The surface this nanobody covered on its target, a DUF3783 domain-containing protein from an Oscillospiraceae bacterium, ran along one helix, across the neighboring beta strands and onto a second helix near the C-terminus. All the structures and binding effects described here came from computation rather than measurement.

Target sequence: MKSHIRTIVTPKILFYGIEPGSPKGQALAELCRAQNILWEEVPSHRLGDPLGLLAGLSGFSPSAAPWEKETPAREAMVFCGLEEKTVRQLLSKMTQQSLQVELKAVMTAHNQKWPFGALLGELEKEHLALHQK

Starting nanobody: QVQLVESGGGLVQAGGSLRLSCAASGSISGIFRMGWYRQAPGKERELVAAIYEDGSTNYADSVKGRFTISRDNAKNTVYLQMNSLKPEDTAVYYCNFKLLYLRGGRWRDEDYWGKGTPVTVSS

Here is the predicted structure of the unmutated complex.
Amino acid sequence: MKSHIRTIVTPKILFYGIEPGSPKGQALAELCRAQNILWEEVPSHRLGDPLGLLAGLSGFSPSAAPWEKETPAREAMVFCGLEEKTVRQLLSKMTQQSLQVELKAVMTAHNQKWPFGALLGELEKEHLALHQK
Amino acid sequence: QVQLVESGGGLVQAGGSLRLSCAASGSISGIFRMGWYRQAPGKERELVAAIYEDGSTNYADSVKGRFTISRDNAKNTVYLQMNSLKPEDTAVYYCNFKLLYLRGGRWRDEDYWGKGTPVTVSS
């Protein structure tokens, strides 16, 4: 009998643009801790790394060069390997505490190979297109 | 397209009661919060009461103990029982449903608002 060896995704949330020591960062960390959700802030020097690497997937390597493109300013959350029900509950509790993060994306098989900064850029473009009036 | 329709407003004497209702038309899913806001002339819209999909509630301090929010999920309807009404409760009351859903790899929220139902509390 052959066993299947597969990449294990440790469920986590990647935050961007939210200072961990700030009141908002501490409140978000407490919500994650209360739900037993792993989380980390992605520092600007890792924006060149693939999303899959930051999420803990095997088969990805760190960027060979620092991220030199424009750095988006908008706060973001990227949900990696989390069940929809779990994310829904977290987002509901964020709303109850008046915690708002405008860019909220899910890691997919397609976008996990993108540099994190490229994902943020796409989210920002989409956000602007939806909210320009 | 979801439409929200409020009813139950009107003129009432101080100390009286009113029951507001708000129903959503059409098929709707993803509601995680139903709520009531109010806006008096010259003031900003303020939250009065909210009920979340897990059953938890939140009330403005000014209405605690006097107002009760409840819902009927089968009818996509939210209610506000307003007791011991005061002249300062005079406002247009707005129903709000917040939806939370996943689409295209993005988590999104949407607000739907009713047109408002006036409540006047005379002294």
């Amino acid at each position: 009998m052959k066993s299947h060896i597969r990449t294990i995704v440790t469920p986590k949330i990647l935050f961007y643009g939210i200072e961990p020591g700030s009141p908002k960062g501490q409140a978000l960390a407490e919500l994650c801790r209360a739900q037993n959700i792993l989380w980390e802030e992605v520092p600007s020097h890792r924006l060149g790394d693939p999303l899959g690497l930051l999420a803990g997937l095997s088969g990805f390597s760190p960027s060979a060069a620092p991220w030199e493109k424009e750095t988006p300013a908008r706060e973001a959350m990227v949900f990696c390997g989390l069940e929809e029900k779990t994310v829904r509950q977290l987002l509901s509790k964020m709303t109850q505490q008046s915690l708002q993060v405008e860019l909220k994306a899910v890691m997919t098989a397609h976008n996990q190979k993108w540099p994190f900064g490229a994902l943020l850029g796409e989210l920002e473009k989409e956000h602007l297109a939806l909210h320009q009036k | 397209q979801v439409q929200l329709v409020e009813s139950g407003g009107g003129l009432v004497q101080a100390g009286g009661s009113l029951r507001l209702s708000c129903a959503a038309s059409g098929s709707i899913s993803g509601i995680f919060r139903m709520g009531w806001y109010r806006q008096a002339p010259g003031k900003e819209r303020e939250l009065v009461a909210a009920i979340y999909e897990d059953g938890s509630t939140n009330y403005a301090d000014s209405v605690k103990g006097r107002f009760t929010i409840s819902r009927d999920n089968a009818k996509n309807t939210v209610y506000l029982q307003m007791n011991s009404l005061k002249p300062e409760d005079t406002a247009v009351y707005y129903c709000n449903f917040k939806l939370l859903y996943l689409r295209g790899g993005r988590w999104r929220d949407e607000d739907y608002w009713g047109k408002g139902t006036p409540v006047t509390v005379s002294s």

Numbering is sequential along each chain, with no antibody scheme applied. At the start, the binder's CDR1 and CDR2 lay against the target helix spanning E84 to Q96. CDR3 set W107 between that helix and the strands, paired its backbone with target K104 and V106, and reached target E126 on the second helix with R106 and R108. Each design was made from, and compared with, the best one so far, which I call the parent sequence. Substitutions always refer to the binder.

The binder bearing S56N, in CDR2, was predicted to engage the target about as tightly as the parent sequence did. Serine had only grazed target Q96, whereas the longer asparagine hydrogen-bonded to it, as did binder D54. Exposed hydrogen bonds compete with water, which may be why these added so little. The substitution was not kept at this stage.

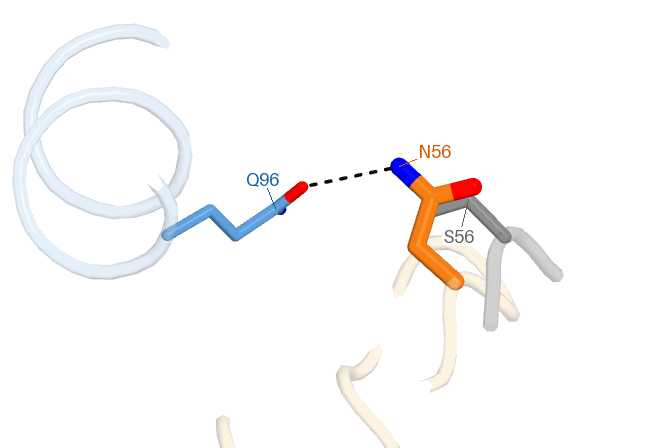
S56N beside target Q96, with the old side chain in gray, the new one in orange and the target in blue. These views use one predicted model apiece and draw its polar contacts as dashes; some don't hold up in repeat predictions, and the text doesn't count them.

With Y52F, also in CDR2, the modelled interaction was essentially undisturbed. Tyrosine had rested on target Q96, and phenylalanine lay against both T95 and Q96, while binder G30 lost its backbone hydrogen bond to target R88. The hydroxyl therefore looked dispensable, but removing it brought no advantage and Y52 stayed.

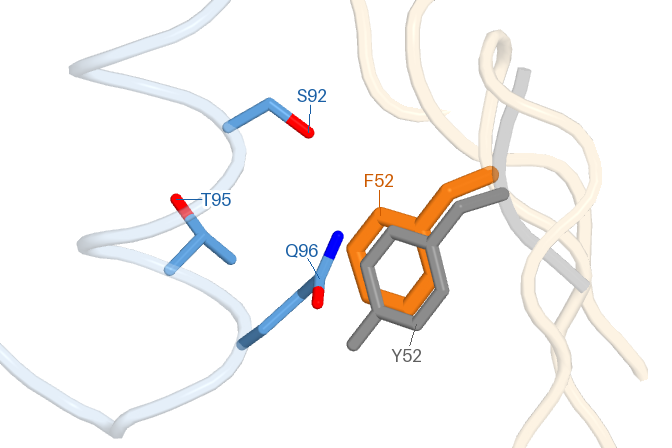
Y52F with target S92, T95 and Q96.

The way I saw it, R33S in CDR1 together with S56N was a predicted gain for binding. N56 and D54 again hydrogen-bonded to target Q96, and binder N58 now bonded to that residue's backbone. Since S56N alone had been neutral, the difference presumably came from R33S or from the pairing. Neither arginine nor serine at 33 touched the target consistently, so direct contacts did not explain it. Both substitutions entered the parent sequence.

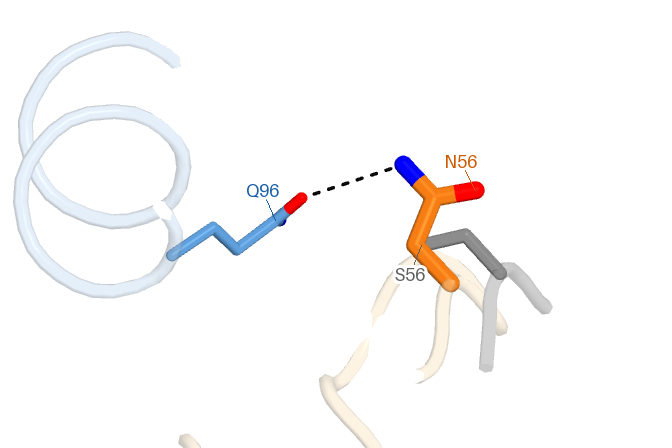
S56N next to target Q96.

Introduced just past the CDR2 turn, N58K gave a computed affinity that was roughly conserved. Lysine made a hydrogen bond to the backbone of target Q96, just as asparagine had. Either side chain can donate to a carbonyl, and the added charge offered no evident benefit, so N58 remained.

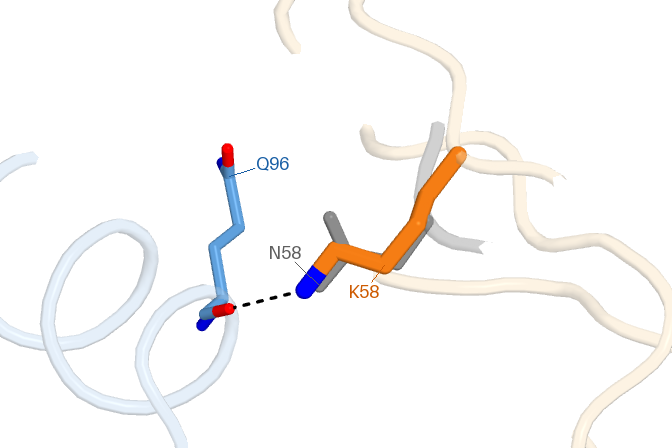
N58K and target Q96.

Owing to G105V and W107V, both in CDR3, the modelled complex weakened. The backbone hydrogen bonds to target V106 and K104 survived. But tryptophan had packed against target F79, E84, V87, R88, L91 and K104, while valine reached only F79, K104 and A105, losing touch with the helix. The salt bridge from binder R108 to target E126 also disappeared. I suspected that valine left the pocket underfilled, although this design could not separate the two substitutions. Neither was kept.

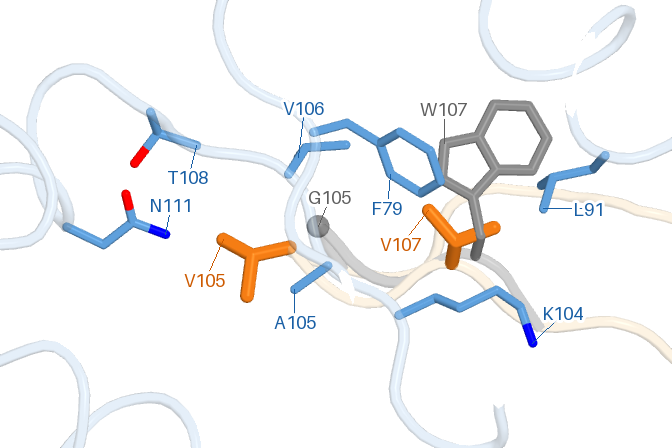
W107V and G105V among target F79, L91, K104, A105 and V106.

The binder carrying R106W in CDR3 was predicted to hold the target less tightly than the parent sequence did. Arginine had laid its stem along target A105, L123 and E126 and formed a salt bridge with E126. Tryptophan still leaned on L123 and E126, but gave up A105 and could not pair with the charge. New packing between binder R108 and target L130 apparently did not compensate, and R106 stayed.

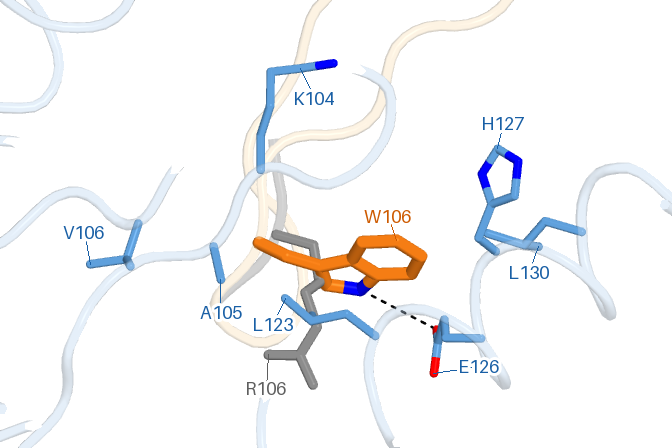
R106W near target A105, L123, E126 and L130.

Due to W107E, the predicted interaction was severely undermined. The model could not place this binder reliably, so there were no new contacts to read. Tryptophan had covered the hydrophobic target residues F79, V87 and L91. Glutamate is much smaller and costly to strip of water, which would make it a poor occupant of that pocket. It was discarded.

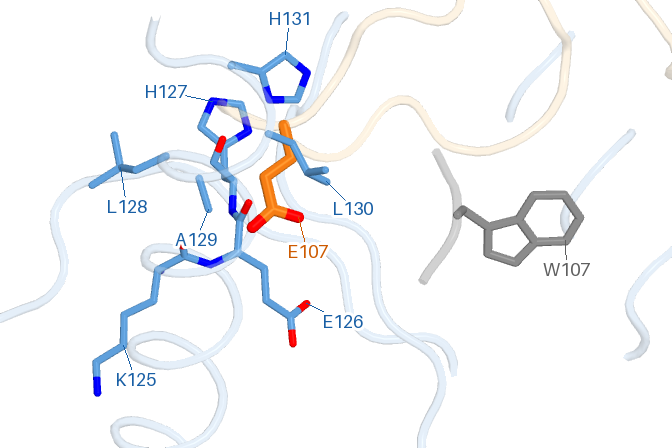
W107E laid onto the earlier design's pose, with target residues K125 through H131 drawn.

As I read it, W107R was a large predicted loss for binding. Here too, the tryptophan's extensive packing gave way to an uncertain binding position. Arginine is long and has a flat end, but it would bring a positive charge into a greasy pocket bordered by target R88 and K104. Taken with the valine and glutamate results, this suggested a need for both bulk and nonpolar surface, and W107 was retained.

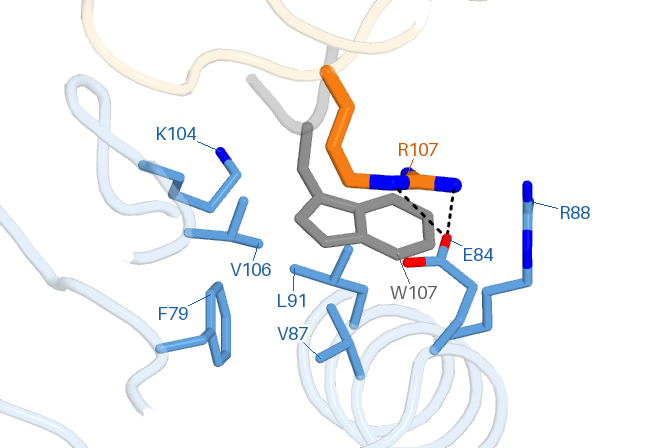
W107R with target F79, E84, V87, R88, L91 and K104.

Introduced together, E53D in CDR2 and L102T in CDR3 gave a computed affinity that was badly compromised. Binder E53 had packed against target R88 and formed a salt bridge with it, while L102 had rested on target E84. No dependable arrangement emerged for the variant. Aspartate keeps the charge with less reach, and threonine offers less nonpolar surface than leucine, so either could have contributed. Both were dropped.

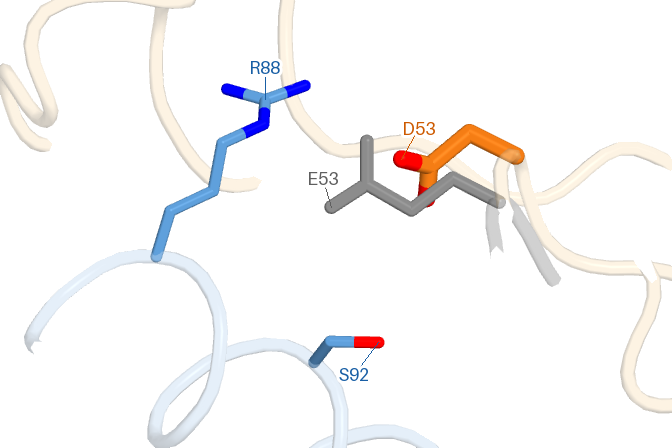
E53D laid onto the earlier design's pose, beside target R88 and S92.

Owing to L102S, the predicted complex weakened. Leucine had packed against target E84, which serine hardly reached. Even a glutamate has methylene groups for a hydrophobic neighbor to lean on, and losing that cover was the likely cost. The parent sequence kept L102.

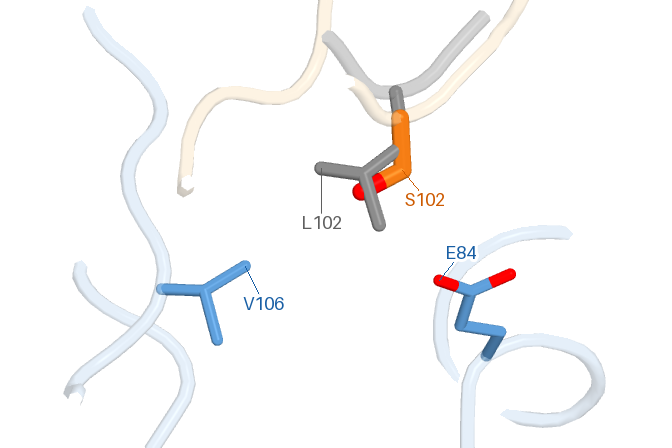
L102S with target E84 and V106.

The binder bearing F32N in CDR1 was predicted to engage the target much more tightly than the parent sequence did. Phenylalanine had simply lain against target S92 and T95. Asparagine hydrogen-bonded to both and still packed on S92. These target residues carry hydroxyls, so a compact amide could plausibly satisfy polar groups that the ring had only covered. The bond from binder N58 to the target Q96 backbone was lost, evidently an affordable price. F32N joined R33S and S56N in the parent sequence.

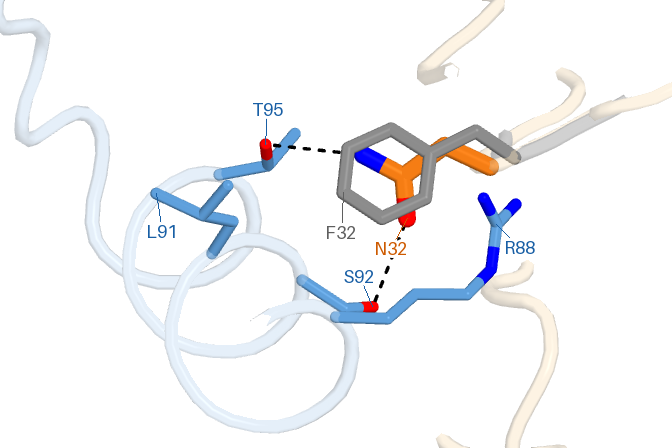
F32N facing target R88, L91, S92 and T95.

With N56A, the computed interaction was largely undisturbed. Alanine gave up the hydrogen bond to target Q96 and made only glancing contact. This agreed with the neutral result for S56N alone: the bond seemed worth little, whether added or removed. With nothing gained, N56 stayed.

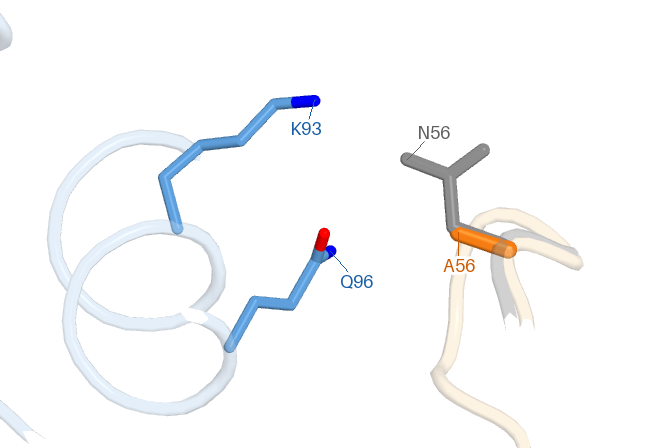
N56A near target K93 and Q96.

To my eye, L100E in CDR3 was a major predicted loss for binding. Leucine had packed against target R88 and L91, with its backbone hydrogen-bonded to R88. Glutamate kept that bond and the L91 contact and added a salt bridge to target K104, but no longer packed on R88. Binder N32 also lost its hold on target S92, and G30 its bond to R88, although N32 and Y52 gained packing on target T95. The new charge pair apparently could not repay the disruption along the helix, and the design was set aside.

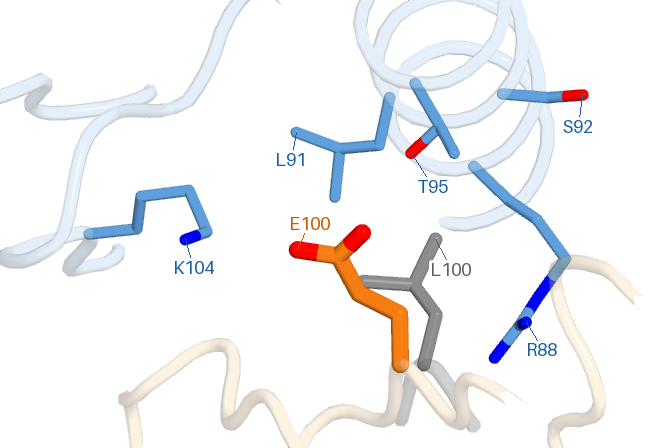
L100E among target R88, L91, S92, T95 and K104.

Placed at the same position, L100Y gave a modelled affinity that was heavily compromised. Tyrosine preserved the backbone bond to target R88 and the packing on L91, and hydrogen-bonded to T95. Binder K98 also packed on target T95, and binder D109 bonded to target Q100. Yet the side-chain packing on R88 was missing again, which suggested that leucine's fit mattered more than these extra contacts. L100 was retained.

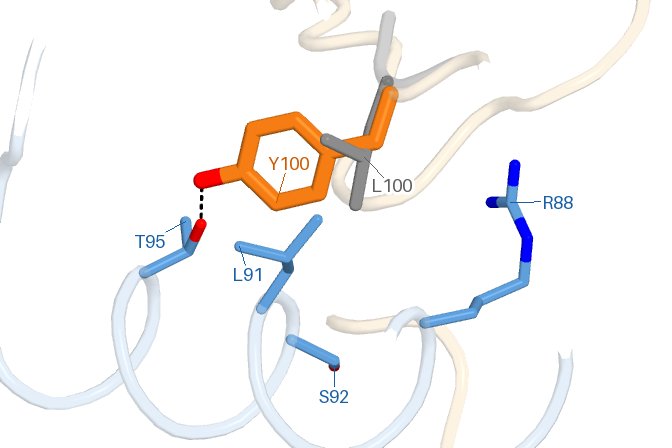
L100Y with target R88, L91, S92 and T95.

Owing to Y52F and L100R together, the computed complex weakened. F52 rested on target Q96 as tyrosine had. Binder R100 kept the backbone bond to target R88, packed on L91 and hydrogen-bonded to T95 and the L91 backbone, but binder N32 lost its contacts with target S92 and T95. Since Y52F had been neutral in an earlier background, L100R was the likelier cause. Every replacement for L100 had given up the packing on target R88. Neither substitution was carried forward.

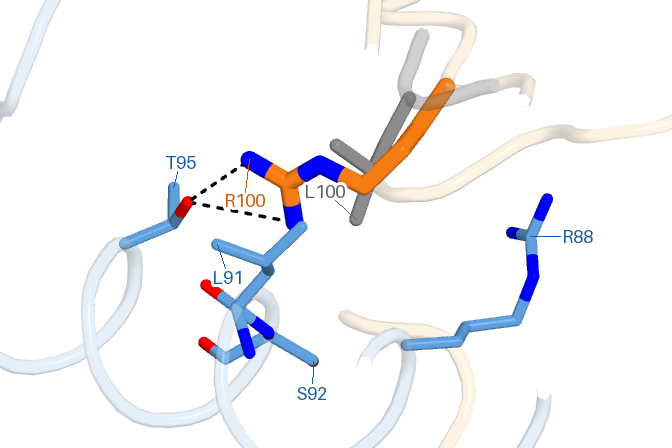
L100R beside target R88, L91, S92 and T95.

The binder bearing Y52Q in CDR2 and K98R in CDR3 was expected to engage the target far less tightly than the parent sequence did. It had no trustworthy docked position. Y52 had packed on target Q96, whereas K98 by now only brushed target T95. Losing the aromatic ring was one plausible cause, but a bulkier residue at the base of CDR3 might also have disturbed that loop. The pair was rejected.

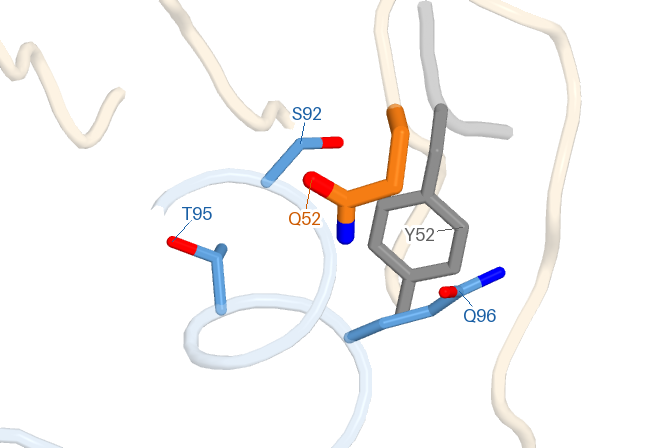
Y52Q with target S92, T95 and Q96.

Due to I31R in CDR1 and Y52N, the predicted interaction was severely undermined, and the binder's placement was left unresolved. I31 had only skimmed target R88, and an arginine there could have repelled it. Asparagine at 52 removed the ring that had lain on target Q96. Both designs lacking that ring had fared badly, though each carried another substitution, so the case for an aromatic residue remained circumstantial. The parent sequence was unchanged.

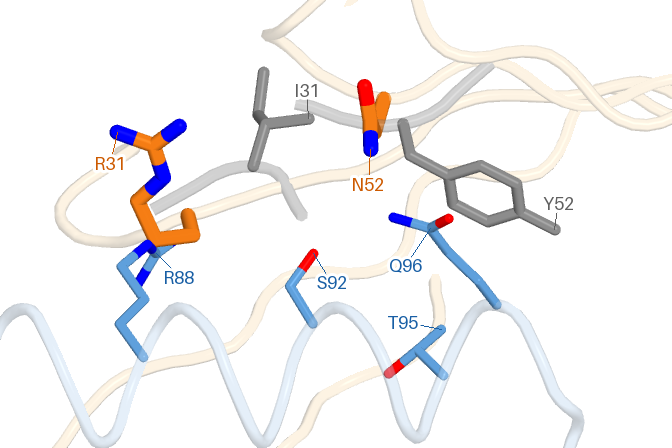
Y52N and I31R laid onto the earlier design's pose, with target R88, S92, T95 and Q96.

The way I saw it, G30D in CDR1 with G105I in CDR3 was a predicted non-event for binding. Aspartate lost glycine's backbone bond to target R88 and scarcely touched it, despite the opposite charge. Isoleucine kept the backbone pairing with target V106. Elsewhere, binder N58 regained its bond to the target Q96 backbone, and binder R106 slipped off target A105. Unless the effects cancelled, position 105 tolerated a branched side chain, which pointed toward W107V in the earlier valine pair. Neither substitution was adopted.

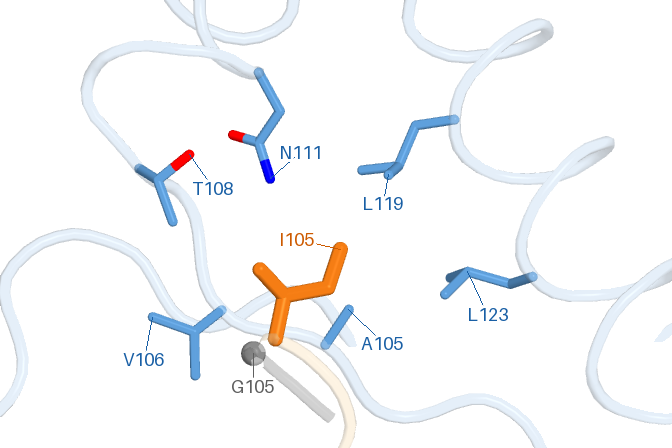
G105I near target A105, V106, T108, N111, L119 and L123.

The best design overall thus carried F32N, R33S and S56N, and was predicted to bind far better than the starting nanobody. Its interface was modelled with confidence, and also included salt bridges from binder D54 to target K93 and from binder D109 to target K104.

Final sequence: QVQLVESGGGLVQAGGSLRLSCAASGSISGINSMGWYRQAPGKERELVAAIYEDGNTNYADSVKGRFTISRDNAKNTVYLQMNSLKPEDTAVYYCNFKLLYLRGGRWRDEDYWGKGTPVTVSS

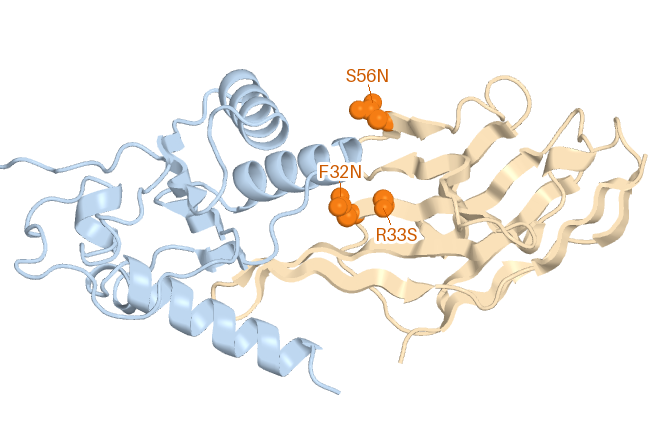
The whole final complex, with the target in pale blue, the binder in pale orange and the side chains that differ from the start as orange spheres.

For this target, the predictions favored a nonpolar center with well-matched polar contacts around it. The center was binder W107, filling the pocket at target F79, V87 and L91, supported by L100 against target R88 and L91 and by L102 against target E84. Alongside, the CDR3 backbone paired with target K104 and V106, and binder R106 supplied a positive partner for target E126. On the first helix, the preference was for a small amide at binder position 32, bonding to target S92 and T95. Less certainly, it extended to an aromatic ring at 52 over target Q96, a glutamate at 53 reaching target R88, and serine over arginine at 33. Binder positions 56 and 58, and probably 30 and 105, were more forgiving.

The predictions argued against putting a charge at binder position 107, shrinking 107 or 102, giving up the salt bridge from 106, or trading the leucine at 100 for a charged or aromatic side chain, even one that made new hydrogen bonds.